Biochemist: The target is a DNA-binding MerR transcriptional regulator from Nocardia: MRIGELAAATGTSQRLLRYYEERGLITPDRSANGYRDYPESAVRDVARIRRLLAAGLPVRVINDVLACVCGGDDDVEPCMEPTLRAELSALDGQLDDLRHRRAELNDLIGRIHADA

The starting design is an 85-residue minibinder: MSRKEQIEEAIRVMEETIEKIEKIVGEKFRGKFESLKREFENLKREFYEVARRGEEEKYDYYYDRLFEVSTRLQDLHNEILRALQ

Folding the sequences together gives this model.
Amino acid sequence: MRIGELAAATGTSQRLLRYYEERGLITPDRSANGYRDYPESAVRDVARIRRLLAAGLPVRVINDVLACVCGGDDDVEPCMEPTLRAELSALDGQLDDLRHRRAELNDLIGRIHADA
Amino acid sequence: MSRKEQIEEAIRVMEETIEKIEKIVGEKFRGKFESLKREFENLKREFYEVARRGEEEKYDYYYDRLFEVSTRLQDLHNEILRALQ
Repeated sequence: MRIGELAAATGTSQRLLRYYEERGLITPDRSANGYRDYPESAVRDVARIRRLLAAGLPVRVINDVLACVCGGDDDVEPCMEPTLRAELSALDGQLDDLRHRRAELNDLIGRIHADA
Repeated sequence: MSRKEQIEEAIRVMEETIEKIEKIVGEKFRGKFESLKREFENLKREFYEVARRGEEEKYDYYYDRLFEVSTRLQDLHNEILRALQ
């Protein structure tokens, strides 16, 4: 399919699709005329990329995760688990930091009311 | 086109997208939109500091970060449009 058809099928701008191609996250075939022709599997690949980005993974990490895909058709492969767990651990740390900051702010507000 | 120029183009396109979303974002999506907007503004500010210092080795980091935010912004835009149907 052409890039415009892939964009419509995925709800993803052509600019974003060209970026994904540049980073090797999707790979079009080249026709004899030199224009891009994406396999139908590219729809699944774009959906996978967007899901991983929505989970907060940086593009660099997504590249590493996708490089371990060994021919499965599943959105998530067992070889991805160590990388996904590392990112989950990092996210847990950020949540703990936010909880601490929230608690500090709540304590400061409580001190204001205690002076009444 | 240089990496700096590609980043600057990405910034302009994202500013246009943010303006479009601003016109249609309702209360339901306001929090998520403001968070993404803040993330974009922080990345933009950081990139221009890096560019002012001539630290070109850091450009790819900002290039990738901006496209990560751009993907999430596109997802939000699509989400808002679906909610308006």

Where do they meet?

Structural biologist: All structures and binding changes here are computed predictions, not measurements. The binder's third helix, helped by its first, lies across a mostly helical site. There the target offers arginines R15, R23 and R50, acidic E22, tyrosines Y19 and Y20, nonpolar L16, L53 and V59, and a loop including G11 to S13. Each variant is compared with the reference, the best design so far.

Biochemist: Evaluate T71Y/N78R in the binder's third helix. T71 hydrogen-bonds to target Y20 and rests against R50 and L53, while N78 bonds to the target's G11 backbone.

Structural biologist: Predicted affinity falls sharply, and no reliable bound arrangement emerges. Tyrosine may be too bulky, or arginine unwelcome at a positive site, but their effects cannot be separated.

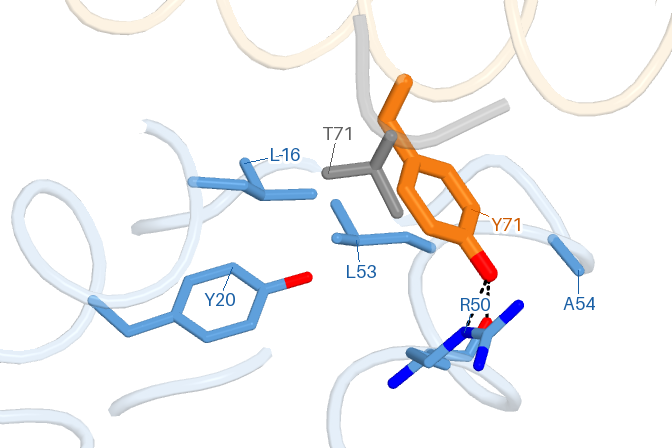
T71Y near target Y20, R50 and L53, with the old side chain gray, the new one orange and target residues blue. Each close-up shows one of several predicted models, with close polar atoms joined by dashes; the text follows the consensus of the predictions, so the two can differ.

Biochemist: Say we put F67N into that helix, where phenylalanine lies against target R15, L16 and Y19. Gain, loss or no real change?

Structural biologist: A predicted gain, making this the reference. N67 hydrogen-bonds to R15 and still touches Y19. Binder S70 also bonds to R15, and binder D60 pairs with target R23, though binder Y63 and Q74 lose some packing. A smaller, polar residue probably suits the charged neighbourhood.

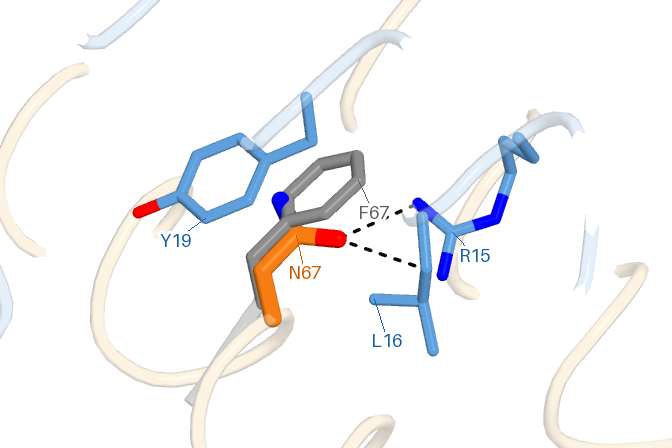
F67N beside target R15, L16 and Y19.

Biochemist: Binder D75, also in the third helix, forms a salt bridge with target R50. Should D75V bind worse than the reference?

Structural biologist: Yes, far worse in the prediction, with no dependable placement on the target. Valine cannot balance R50's charge, which likely matters in this design.

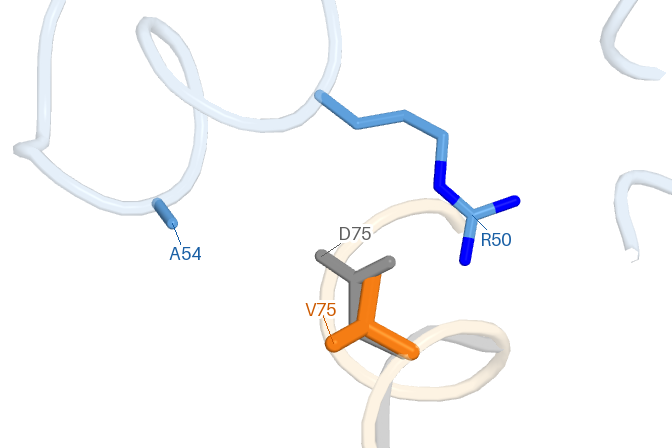
D75V laid onto the earlier design's pose, near target R50 and A54.

Biochemist: Binder A10, in the first helix, grazes target R15, and S70 hydrogen-bonds to it. A10Q/S70M would impair recognition. True?

Structural biologist: Not true; predicted recognition holds steady, and the reference stays. Q10 still only brushes R15. M70 and binder Q74 meet target L16, but hydrogen bonds to target R15 and E22 disappear. Added packing may offset lost polar contacts.

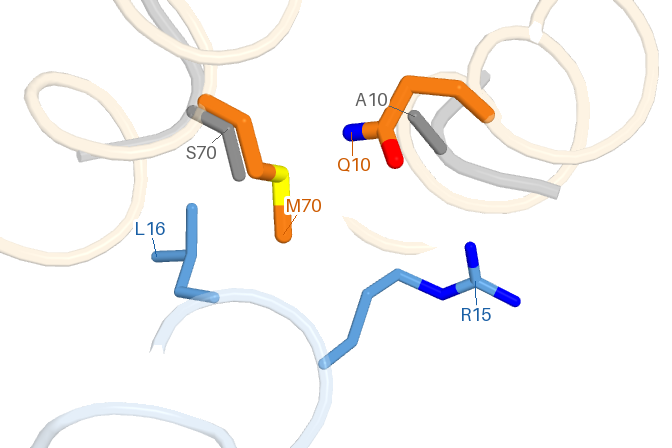
A10Q/S70M with target R15 and L16.

Biochemist: I'm deciding whether to order D75T, which replaces the binder's salt bridge partner for target R50 with threonine. Better or worse?

Structural biologist: Worse; modelled binding drops steeply, leaving no trustworthy complex. A hydroxyl apparently cannot stand in for the negative charge.

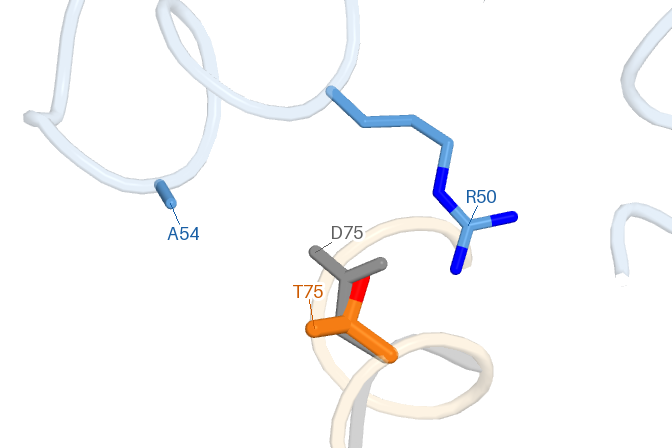
D75T overlaid on the earlier design's pose, beside target R50 and A54.

Biochemist: Evaluate T71W, replacing the threonine that bonds to target Y20 and touches R50 and L53.

Structural biologist: Predicted affinity decreases. Tryptophan contacts target R50, L53 and A54 but gives up the Y20 bond. Binder E68 loses target L53, while binder Q74 gains a bond to the target's S13 backbone. The ring seems a poor trade for a compact hydrogen-bonding group.

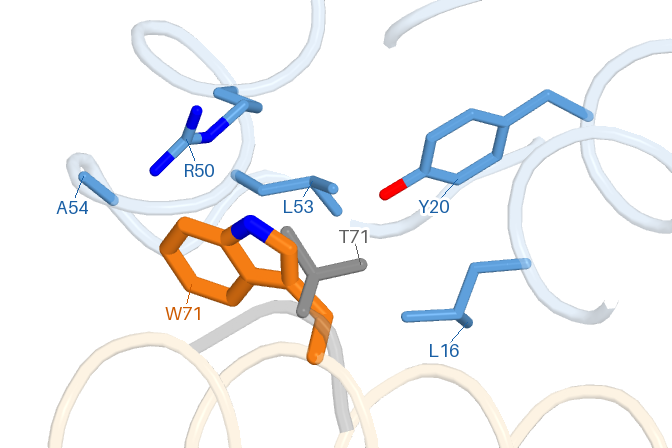
T71W among target Y20, R50, L53 and A54.

Biochemist: Suppose we introduce D64Y/N78Y in the third helix. D64 hydrogen-bonds to target Y19 and pairs with R23; N78 bonds to the target's G11 backbone. Gain, loss or no real change?

Structural biologist: A large predicted loss, without a credible docking geometry. Replacing short polar groups with rings could disrupt either end of the interface, so neither substitution takes the blame alone.

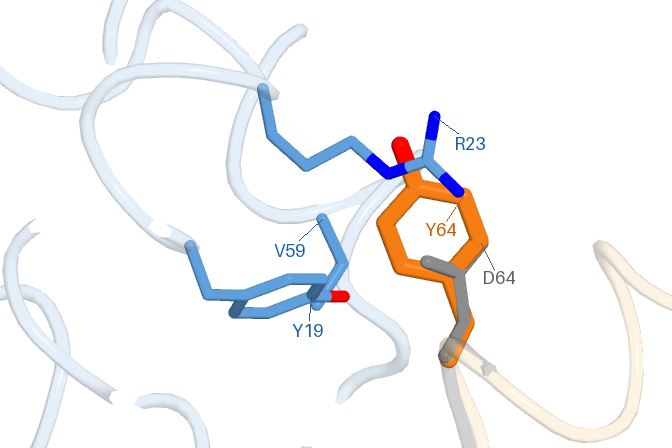
D64Y placed on the earlier design's pose, near target Y19, R23 and V59.

Biochemist: Binder Q74 sits against G11 and T12 in the target's loop. As we decide what to keep, should Q74E bind worse?

Structural biologist: No, it is expected to bind better, and becomes the reference. E74 hydrogen-bonds to target S13 at both backbone and side chain, touches L16 and forms a salt bridge with R50. The binder's T71 backbone also bonds to R50. Glutamate is about glutamine's size, so its charge and ability to accept hydrogen bonds probably explain the gain.

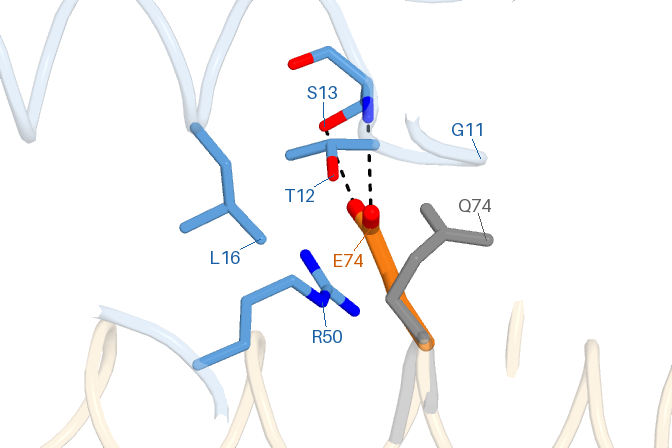
Q74E with target G11, T12, S13, L16 and R50.

Biochemist: Binder N67 now bonds to target R15 and contacts L16 and Y19. N67I would impair recognition. True?

Structural biologist: True, predicted recognition suffers badly. Isoleucine keeps L16 and Y19 but loses the R15 bond, and binder D60 loses its bridge to target R23. As with phenylalanine, a hydrophobic side chain seems ill suited here.

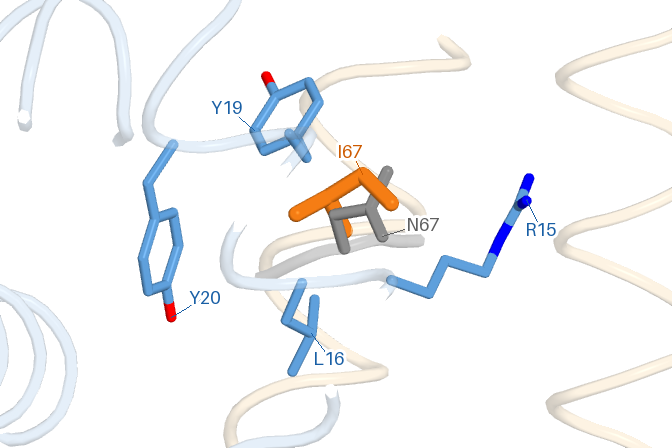
N67I near target R15, L16, Y19 and Y20.

Biochemist: I might order V13W. That first-helix valine leans on target R15. Better or worse?

Structural biologist: Neither; computed binding is about the same, so valine stays. Tryptophan touches target S13 as well as R15, but extra surface alone appears to offer little.

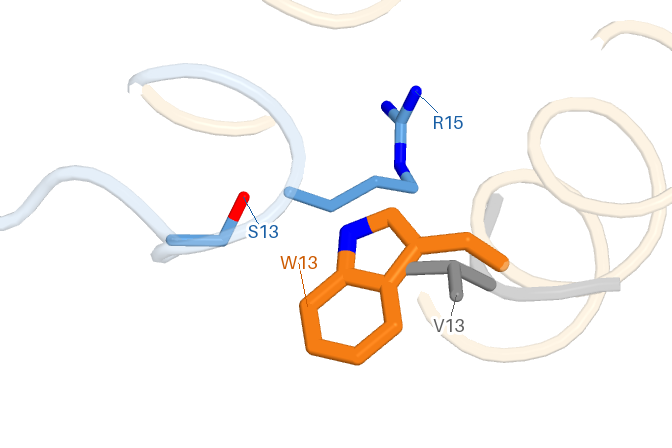
V13W beside target S13 and R15.

Biochemist: Evaluate Y63K. This third-helix tyrosine lies against target Y19 and hydrogen-bonds to E22.

Structural biologist: Predicted affinity decreases greatly, and the binder's placement becomes uncertain. Lysine could in principle pair with E22, but it sacrifices the ring and may be repelled by target R23.

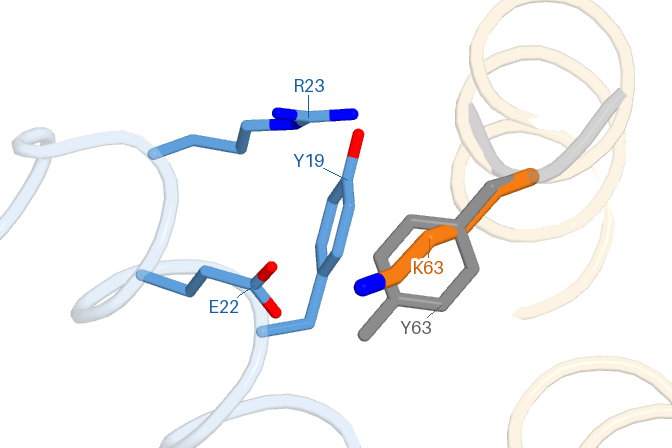
Y63K superposed on the earlier design's pose, with target Y19, E22 and R23.

Biochemist: Say we combine V13E/D75V. Binder V13 touches target R15, and D75 pairs with target R50. Gain, loss or no real change?

Structural biologist: A predicted gain, and both substitutions enter the reference. E13 forms a salt bridge with R15 and a hydrogen bond with target S13, while V75 rests on R50. Binder E9 now pairs with target R18, binder A10 meets R15, and binder R72 bonds to the target's L53 backbone, though the T71 backbone bond to R50 goes.

D75V was very damaging earlier, but binder E74 now supplies a charge for R50, plausibly making D75 dispensable. The new contacts at E13 may compensate too; this variant doesn't isolate either substitution.

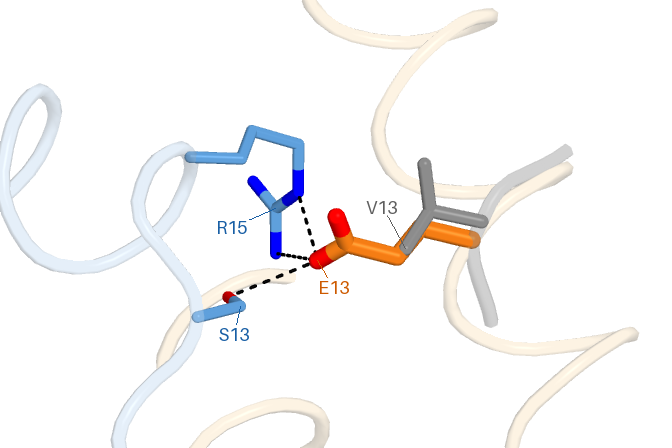
V13E with target S13 and R15.

Biochemist: Binder Q6, in the first helix, skims target E22, while N67 bonds to target R15 and touches L16 and Y19. Should Q6M/N67S bind worse?

Structural biologist: No, it is predicted to match the reference, which stays. M6 hardly reaches E22, and S67 keeps only the Y19 contact. Binder R72 gains a bond to the target's L57 backbone, and binder Y63 loses its E22 bond. Being small and polar may matter more at position 67 than bonding to R15.

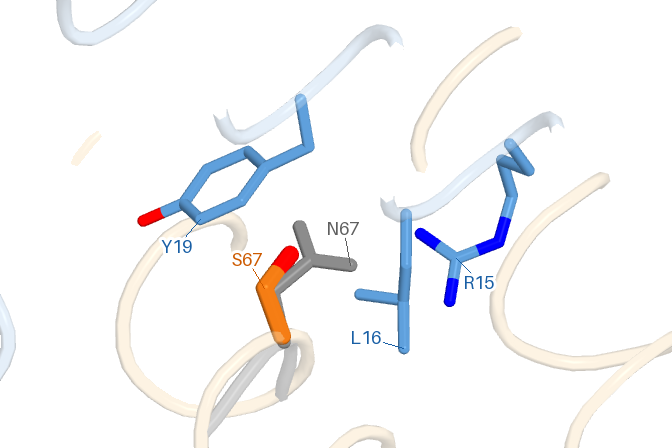
N67S near target R15, L16 and Y19.

Biochemist: R72, in the binder's third helix, bonds to the target's L53 backbone. R72L would impair recognition. True?

Structural biologist: Not true; modelled recognition is steady, and R72 is retained. Leucine nestles against target L53 and A54, and binder E68 gains contact with L53. Nonpolar packing seems to make up for the hydrogen bond.

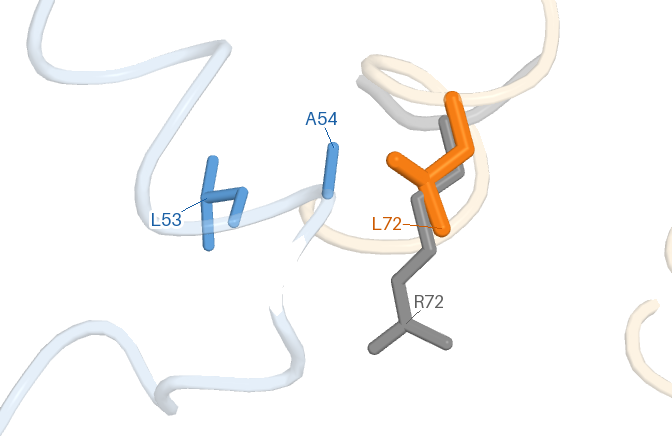
R72L beside target L53 and A54.

Biochemist: What about ordering T71D? The threonine still bonds to target Y20, against R50 and L53. Better or worse?

Structural biologist: Worse; predicted binding drops. Aspartate keeps the Y20 bond and L53 contact and adds a salt bridge to R50. However, binder S70 loses target L16, and binder R72 loses its backbone bond to L53. Partly burying a charge near binder E74 may cost more than the bridge returns.

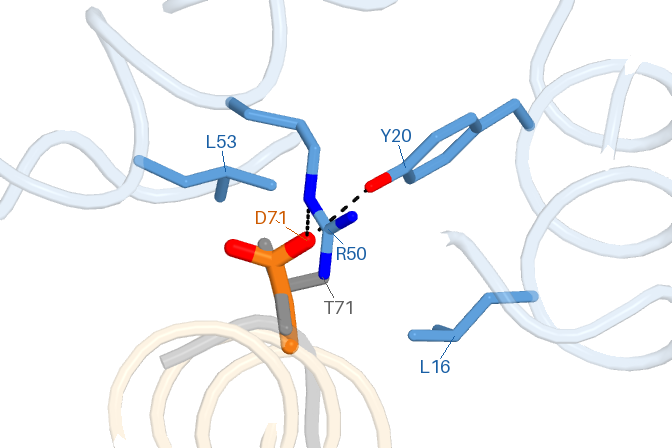
T71D among target L16, Y20, R50 and L53.

Biochemist: Evaluate Y63H/T71D, changing that same threonine along with the tyrosine that contacts target Y19 and E22.

Structural biologist: Computed affinity decreases. Histidine keeps Y19 but not the E22 bond, and D71 behaves as before, with the same losses nearby. Binder R3 no longer sits close to the like-charged target R23, yet that brings no rescue. T71D alone could account for the decline, so histidine's contribution is unclear.

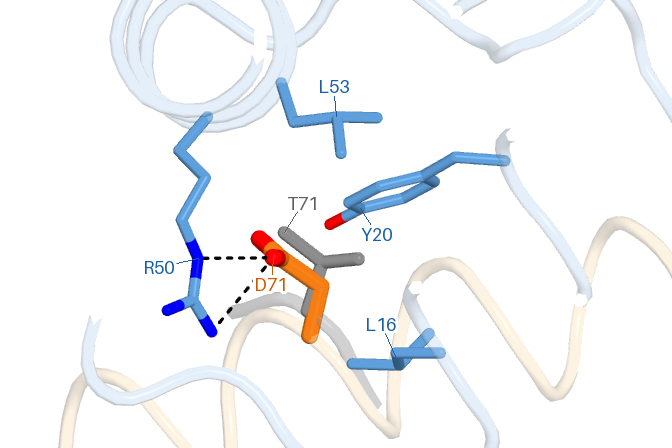
T71D in the Y63H/T71D variant, with target L16, Y20, R50 and L53.

Biochemist: Say we make E41L/D60E. Binder E41, in the second helix, has no lasting target contact, and D60, in the third, now only grazes target R23. Gain, loss or no real change?

Structural biologist: No real change is predicted, so neither is kept. L41 remains uninvolved, while the longer E60 forms a salt bridge with R23. That may add little because binder D64 already pairs with this arginine.

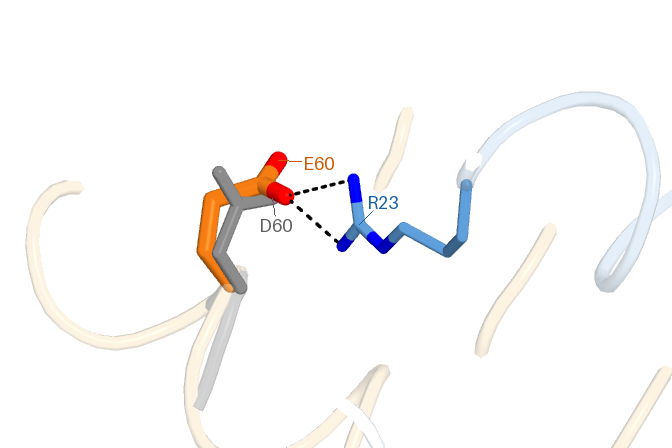
D60E beside target R23.

Biochemist: Binder A10 lies against target R15. Should A10V bind worse than the reference?

Structural biologist: No, expected binding is about the same, and alanine stays. Valine also touches R15, while binder E9 loses its bridge to target R18 and binder S70 loses target L16. Those contacts may be minor contributors.

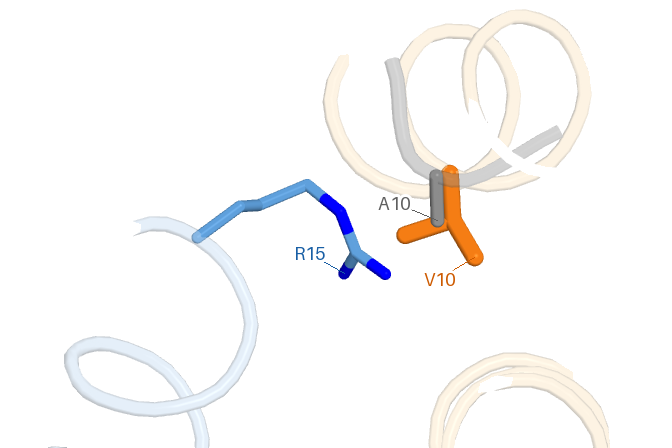
A10V next to target R15.

Biochemist: Which design ranks highest overall?

Structural biologist: The one carrying V13E/F67N/Q74E/D75V, predicted to bind far better than the start, with a confidently modelled interface: MSRKEQIEEAIREMEETIEKIEKIVGEKFRGKFESLKREFENLKREFYEVARRGEEEKYDYYYDRLNEVSTRLEVLHNEILRALQ

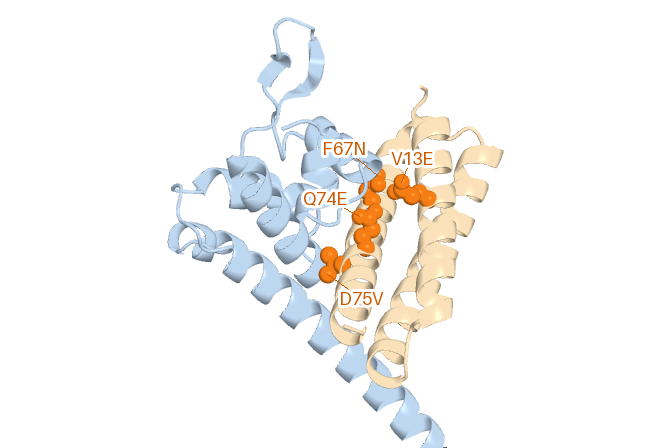
The whole final complex, with the target pale blue, the binder pale orange and side chains that differ from the start as orange spheres.

Biochemist: What does this target want from a binder?

Structural biologist: The predictions favor well-placed acids facing its arginines: binder E74 between target R50 and S13, and probably binder E13 at target R15 and binder D64 at target R23. Valine at binder position 75 is accepted alongside E74 and E13, but leaving R50 without an acidic partner is strongly disfavored.

They also favor a small polar residue at binder position 67, compact, neutral threonine at 71 against target Y20, and tyrosine at 63 against target Y19. On the binder, avoid hydrophobic residues at 67, bulk or negative charge at 71, and lysine at 63. Binder positions 6, 10, 41, 60, 70 and 72 appear more forgiving, and an extra contact, even a salt bridge, does not by itself promise better predicted binding.